# Nanobody mutations against PAB1135

The target was the RNA-binding protein PAB1135 from Pyrococcus abyssi.

Target sequence: MAGKLQAHNIRIRTFIHATEDPEKVLEALETLFPEEISPKDVEFEVIETEGYFGNPILVVDAEIKHSRNIRKFLENLRGLLSKEDRKYLWEHAEEKVDETGTFYIRFDKQKAYLGEVKVSEGEDVIHVRIKVKAFPMKKEAVVKAVREWLEGED

Starting nanobody, numbered sequentially rather than by an antibody scheme: QWQLVESGGGLVQAGGSLRLSCTASGRGSNIRSWGWYRQTAGNEREWVAYIALFGYAMYADSVKGRFTISRDNAKNTVYLQMNSLKPEDTAVYYCAAAYLEKVSGGGVTRKRSWGQGTPVTVSS

In silico complex, binder last:
Amino acid sequence: MAGKLQAHNIRIRTFIHATEDPEKVLEALETLFPEEISPKDVEFEVIETEGYFGNPILVVDAEIKHSRNIRKFLENLRGLLSKEDRKYLWEHAEEKVDETGTFYIRFDKQKAYLGEVKVSEGEDVIHVRIKVKAFPMKKEAVVKAVREWLEGED
Amino acid sequence: QWQLVESGGGLVQAGGSLRLSCTASGRGSNIRSWGWYRQTAGNEREWVAYIALFGYAMYADSVKGRFTISRDNAKNTVYLQMNSLKPEDTAVYYCAAAYLEKVSGGGVTRKRSWGQGTPVTVSS
Repeated sequence: MAGKLQAHNIRIRTFIHATEDPEKVLEALETLFPEEISPKDVEFEVIETEGYFGNPILVVDAEIKHSRNIRKFLENLRGLLSKEDRKYLWEHAEEKVDETGTFYIRFDKQKAYLGEVKVSEGEDVIHVRIKVKAFPMKKEAVVKAVREWLEGED
Repeated sequence: QWQLVESGGGLVQAGGSLRLSCTASGRGSNIRSWGWYRQTAGNEREWVAYIALFGYAMYADSVKGRFTISRDNAKNTVYLQMNSLKPEDTAVYYCAAAYLEKVSGGGVTRKRSWGQGTPVTVSS
């Protein structure tokens, strides 16, 4: 198994605000996906909604459910992470895993448009949610699995 | 190196239709997204349509309902079906393809290639 992390699904979300070029935001999100995942195997939707003052916002959602593609995504993602970002995520893994076993990572949206995958704690981000499989299904086992994945070779 | 080659342009009467094609020659299947742009003399290129990796399509307001973008990944080709053409659609049309290249250290760099353009003239 490439990448030692198993998951039930991976959800990727970002937002297109009224002042943004939608194609650039879609391209940013696409930076996270390896060519080995067929586009037809990704559940993808764009939903129009309203922001706080009624401004239109497009919500972009992508979901990967098939275990083969989850493995490909996680292997690719680990390879895109810098040594610095792997260390950062390792150090903060406990706060980035919730009680349901979901591991959360946020990436800089503007840098992703440029092709750079960079962990960000800002507001203009691409959200990645990984519903980790671990035994037992407890936060500490999930954190251990995440840390082992971050330590793995590409 | 590889190139984008547009075809399908020409002269058409208002109300008519044209189908533009753009094919990437010499490139593998790693094109992520495609776009169509157009340009009139003395003006900057104007975005017309975009098709995402996952097939989501977007259009400029001026062409919504009249133009349809589609892609054939097996042929490394993007299409623009242009219906109900107006004289205002007269321009040189350019395709663009975005792709990713891996860099040392595990990241990627986004690259974009442009075609040479195909002229479209819509007469009244």

All structures and outcomes here were predicted by computation, and none was tested in an experiment.

Candidate 1. Applied to the starting nanobody, G106S was predicted to be neutral for binding. The glycine, in CDR3, only grazed target G79 and L80, and the serine made no lasting contact, so its hydroxyl appeared to have no partner. Binder R110 also stopped packing against target Y113. The starting design remained the template.

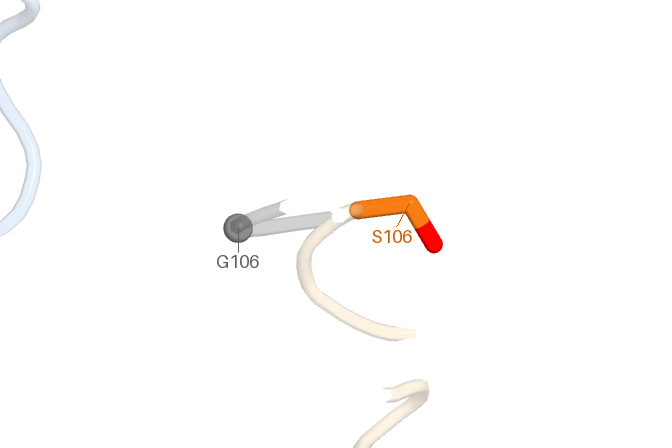
G106S, with the old binder laid onto the new pose, the old residue gray and the new orange; target residues, otherwise blue, are too distant to be drawn. Only one of the repeated predictions is pictured each time, with dashes for its possible hydrogen bonds; a bond that most other predictions lack is treated as absent in the text.

Candidate 2. Predicted binding after L53P was weaker. In CDR2, L53 had packed against target E30 and P39 and hydrogen-bonded to E30 through its backbone. Proline, which has no backbone NH, kept only the E30 packing. Binder S33 also switched its hydrogen bond from target E27 to E30, and binder F54 left target V42, suggesting that the loop sat differently. The mutation was dropped.

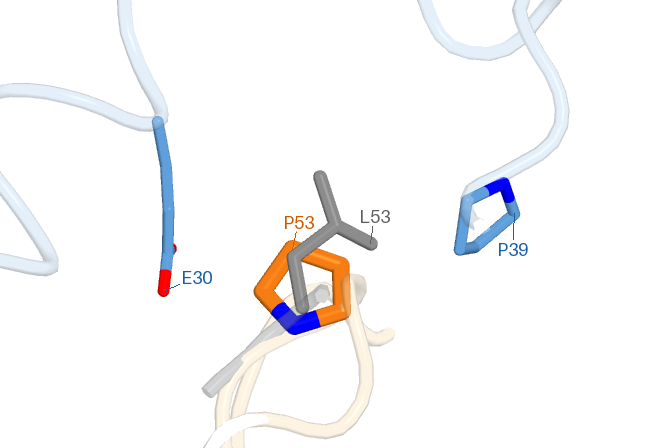
L53P with target E30 and P39.

Candidate 3. For the L53N variant, modelled binding persisted essentially unchanged. Asparagine gave up the backbone hydrogen bond and the packing, merely brushing target E30, F33, P34, E35 and P39. Meanwhile binder R32 gained salt bridges to target E30 and E35, and binder N30 a hydrogen bond to E35, which may have compensated. Losing the backbone bond was thus not always costly. The template stayed the same.

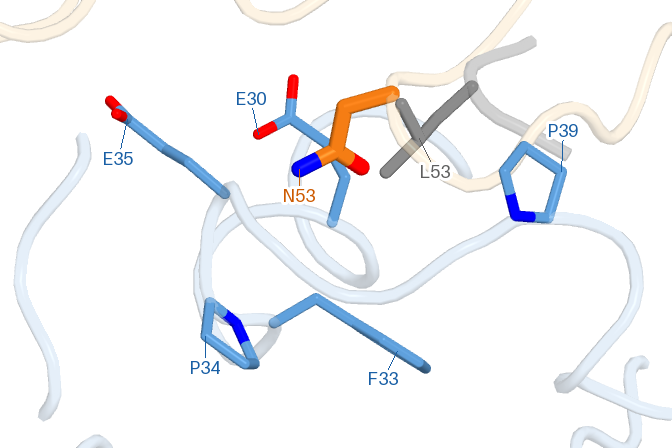
L53N with target E30, F33, P34, E35 and P39.

Candidate 4. On this prediction, R32M made binding weaker. The CDR1 arginine had hydrogen-bonded to the backbone of target E30 and F33, where a helix gives way to a loop. Methionine packed against E30, but its side chain cannot donate hydrogen bonds to backbone carbonyls, a likely reason for the decline. New bonds from binder N30 to target E35 did not appear to make up the loss, and R32 was retained.

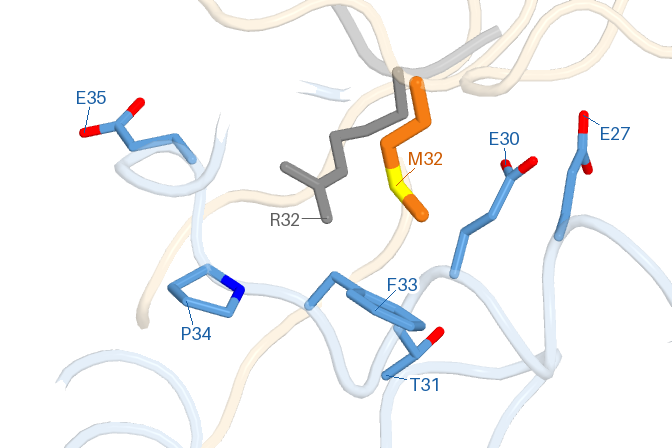
R32M with target E27, E30, T31, F33, P34 and E35.

Candidate 5. Introducing V108Y gave an improvement in predicted binding. The CDR3 valine had rested against target G115 and shared a backbone-to-backbone hydrogen bond with it. Tyrosine preserved both contacts and also reached target L80. Its larger ring plausibly covered a hydrophobic surface that valine was too short to meet. This candidate became the template.

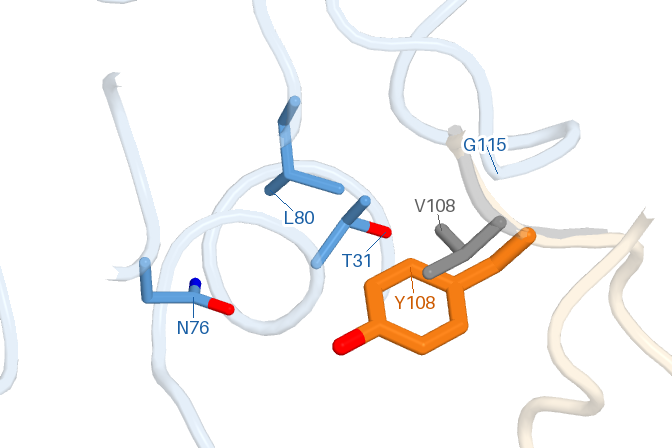
V108Y with target T31, N76, L80 and G115.

Candidate 6. With G105S and G106S made together, recognition of the target was expected to continue unaltered. Neither CDR3 glycine had a persistent target contact in the template, and both serines only skimmed target G79 and L80. Such glancing contact from small polar side chains presumably added little. Neither mutation was kept.

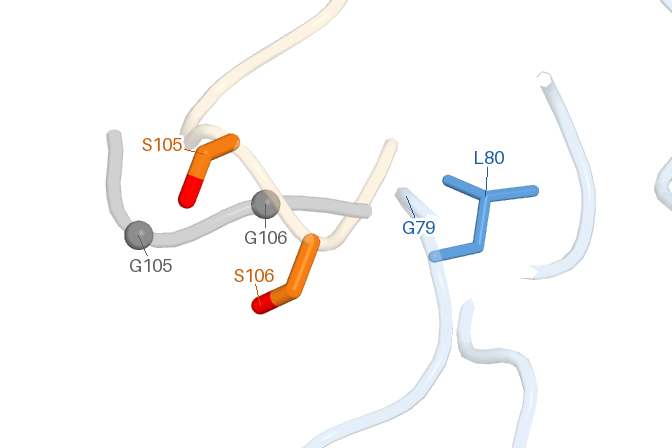
G105S and G106S with target G79 and L80, the old binder laid onto the new pose.

Candidate 7. Applied to the template, M58L was predicted to be neutral for binding. At this CDR2 position, leucine lay against target P22 and E23 just as methionine had, consistent with one medium-sized hydrophobic side chain standing in for another. Binder Y50 gained packing with target L26 and a hydrogen bond to target E30, while binder N30 lost its packing with target E35. The template was unchanged.

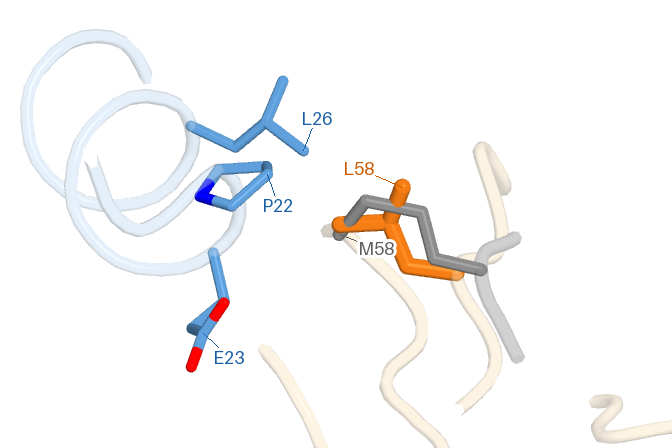
M58L with target P22, E23 and L26.

Candidate 8. Computed binding after A98S and G106S was about the same. In CDR3, S98 was in marginal contact with target E27, as alanine had been. S106, unlike the glycine, hydrogen-bonded to the backbone of target G79 and packed against target L80. Binder N30 and Y50 also gained contacts, but binder Y108 lost its backbone bond to target G115, so gains and losses may have cancelled. The pair was not carried forward.

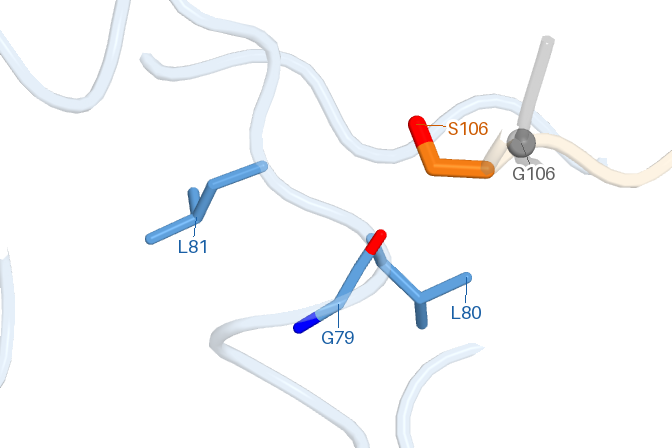
G106S with target G79, L80 and L81.

Candidate 9. For the variant with G28T and M58L, predicted binding improved slightly. Binder position 28, in CDR1, had no stable target contact as either glycine or threonine, and L58 reproduced the methionine's packing against target P22 and E23. Binder N30 no longer lay against target E35. These contacts did not explain the small gain, and although M58L alone had been neutral, G28T was not tested separately. Both mutations entered the template.

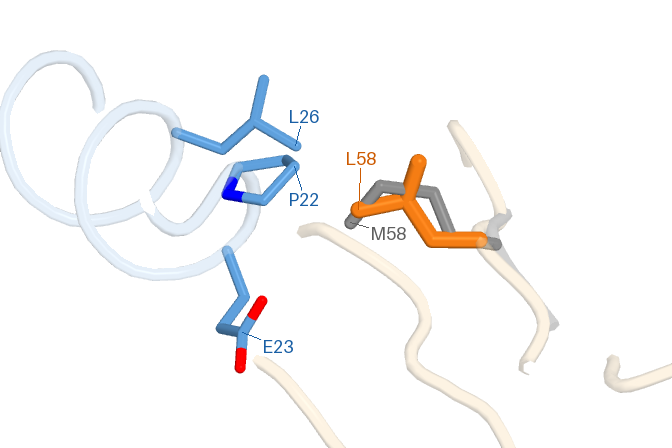
M58L with target P22, E23 and L26.

Candidate 10. On this prediction, G106S made binding no different from that of the updated template. Where the glycine had made no consistent contact, serine packed against target L80 and hydrogen-bonded to its backbone. A hydrogen bond on a flexible loop may yield little, because it replaces bonds to water and restricts motion. The template kept G106.

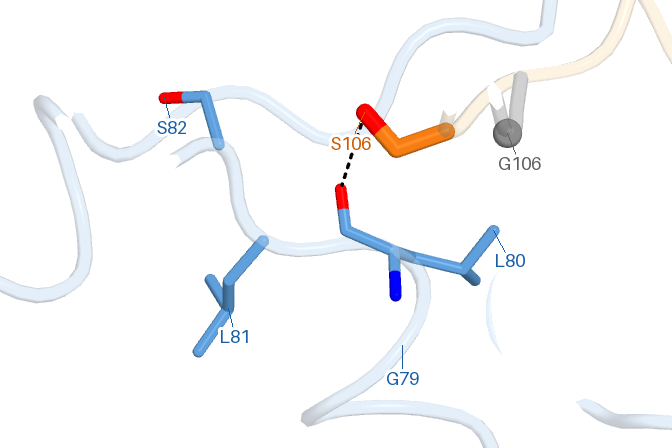
G106S with target G79, L80, L81 and S82.

Candidate 11. Introducing L53P into this template gave a large decline in predicted binding. Proline again lost the backbone bond to target E30 and the packing with target P39. Binder S33 and Y50 also lost contacts with target E27, as did binder F54 with E30. Since asparagine had been tolerated without the backbone bond, proline's rigidity and its effect on neighbouring residues seemed the likelier cause. L53 stayed.

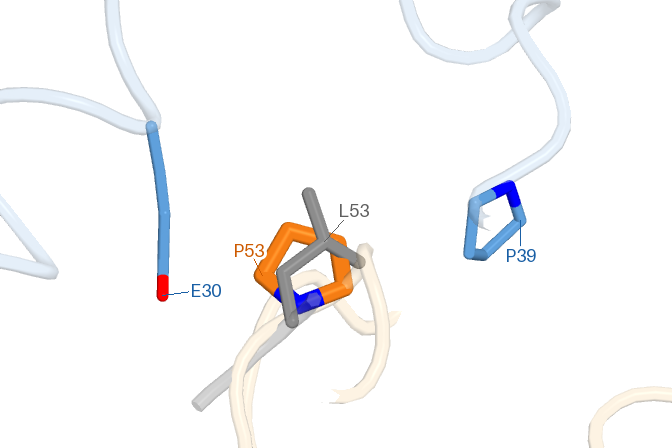
L53P with target E30 and P39.

Candidate 12. With Y50L made, recognition of the target was expected to deteriorate. The CDR2 tyrosine had lain across E23, L26 and E27 on a target helix, whereas leucine reached only the two glutamates. Binder R32 also lost its bond to the backbone of target E30, and binder F54 its packing with that residue. A branched, wholly nonpolar side chain may have suited this acidic surface poorly. The mutation was discarded.

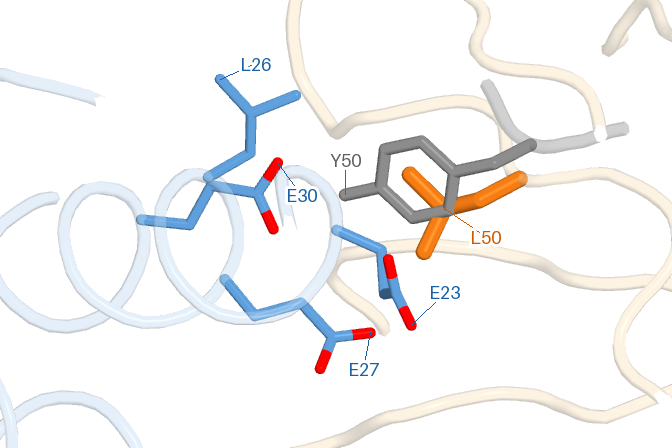
Y50L with target E23, L26, E27 and E30.

Candidate 13. Applied alone to the template, A98S was predicted to be beneficial for binding. Serine, like alanine, only just touched target E27, and binder Y108 lost its backbone bond to target G115, so the contacts offered no clear explanation. A hydroxyl near the E27 carboxylate may have been favorable, although the same mutation had brought no gain alongside G106S on an earlier template. A98S was carried forward.

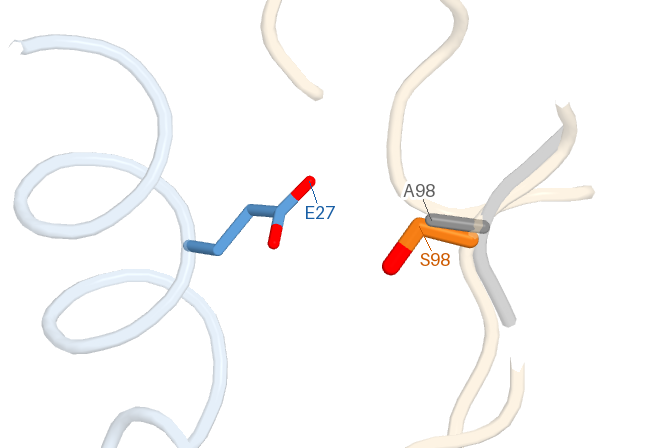
A98S with target E27.

Candidate 14. Predicted binding after Y50H was stronger. Histidine kept the packing against target E23 and E27 and gave up target L26, which was now contacted by binder L58 and no longer by binder Y56. Leucine at position 50 had touched the same two glutamates and fared worse, so the difference probably lay in chemistry: a compact, flat, polar ring may fit better beside two carboxylates. This candidate became the template.

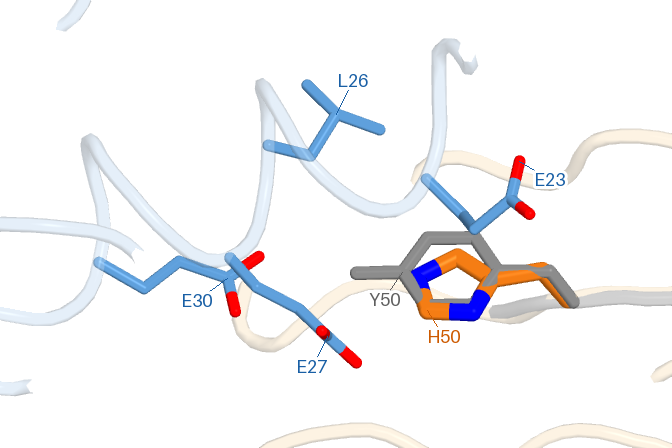
Y50H with target E23, L26, E27 and E30.

Candidate 15. For the S33D variant, modelled binding stayed about the same. The CDR1 serine had hydrogen-bonded to target E27. Aspartate packed against E27 instead and put a negative charge near both it and target E30. Binder Y108 regained its backbone bond to target G115, while binder L58 and R110 lost packing with target L26 and L114, respectively. It was unclear why the like charges carried no net cost. S33 was retained.

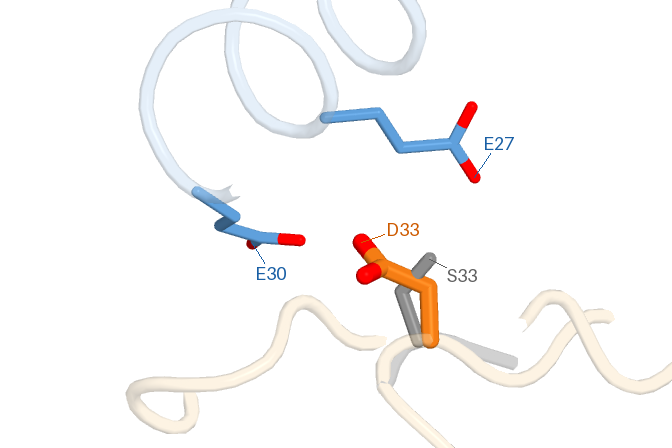
S33D with target E27 and E30.

Candidate 16. On this prediction, G107L made binding weaker. Neither residue at this CDR3 position held a contact with the target, and the only other change was a new salt bridge from binder R110 to target E27, so the contacts did not account for the decline. The loop may have needed a backbone shape that glycine adopts more easily than leucine. The template kept G107.

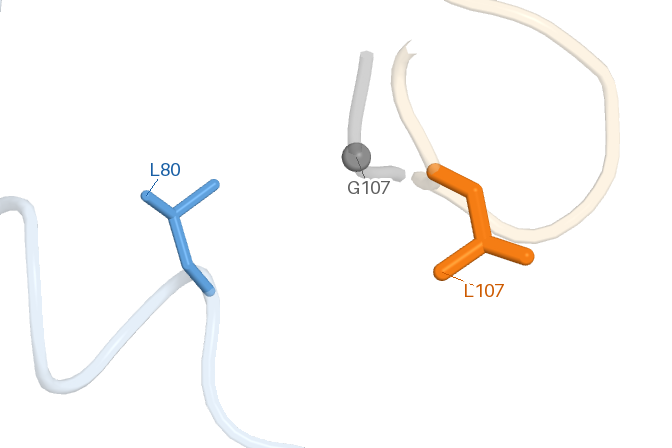
G107L with target L80.

Candidate 17. Introducing R32Y gave a decline in predicted binding. Tyrosine packed against target E30 and E35 and kept a hydrogen bond to the backbone of target F33, but lost the one to the E30 backbone. Binder F54 also came away from E30. As with methionine, added packing seemed a poor substitute for arginine's multiple hydrogen-bond donors and positive charge in an acidic region. The mutation was not kept.

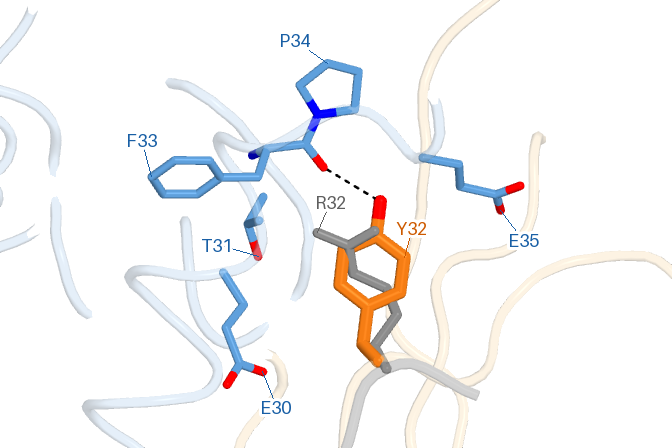
R32Y with target E30, T31, F33, P34 and E35.

The best design overall was candidate 14, which carried G28T, Y50H, M58L, A98S and V108Y. It was predicted to bind far better than the starting nanobody, and its interface was modelled with confidence.

Final sequence: QWQLVESGGGLVQAGGSLRLSCTASGRTSNIRSWGWYRQTAGNEREWVAHIALFGYALYADSVKGRFTISRDNAKNTVYLQMNSLKPEDTAVYYCAASYLEKVSGGGYTRKRSWGQGTPVTVSS

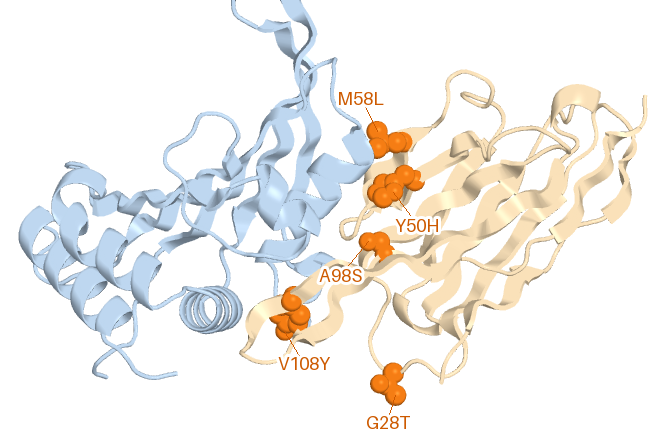
The whole final complex, with the target pale blue, the binder pale orange and the side chains that differ from the start as orange spheres.

The predictions favored a binder that surrounded the target's acidic helix, especially E27 and E30, with hydrogen-bond donors and positive charge. In the final design, binder S33 and S98 hydrogen-bonded to target E27, and binder R112 formed a salt bridge with it. Binder R32 held the backbone of target E30 and F33, while binder R110 bonded to target T31 and the backbone of E27, Y113 and L114. At binder position 50, histidine was preferred to tyrosine, and tyrosine to leucine.

Around this polar centre, the favored design used hydrophobic and aromatic side chains. Binder L53 lay against target E30 and P39, binder F54 against those two and F33, V42 and F44, and binder Y56 against target F44 and V46. Binder L58 covered target P22, E23 and L26, and tyrosine at binder position 108 extended the interface to target L80.

The predictions argued against proline at binder position 53, leucine at 50 or 107, and methionine or tyrosine in place of R32. Serines at binder positions 105 and 106 brought no predicted benefit, even when S106 added a hydrogen bond.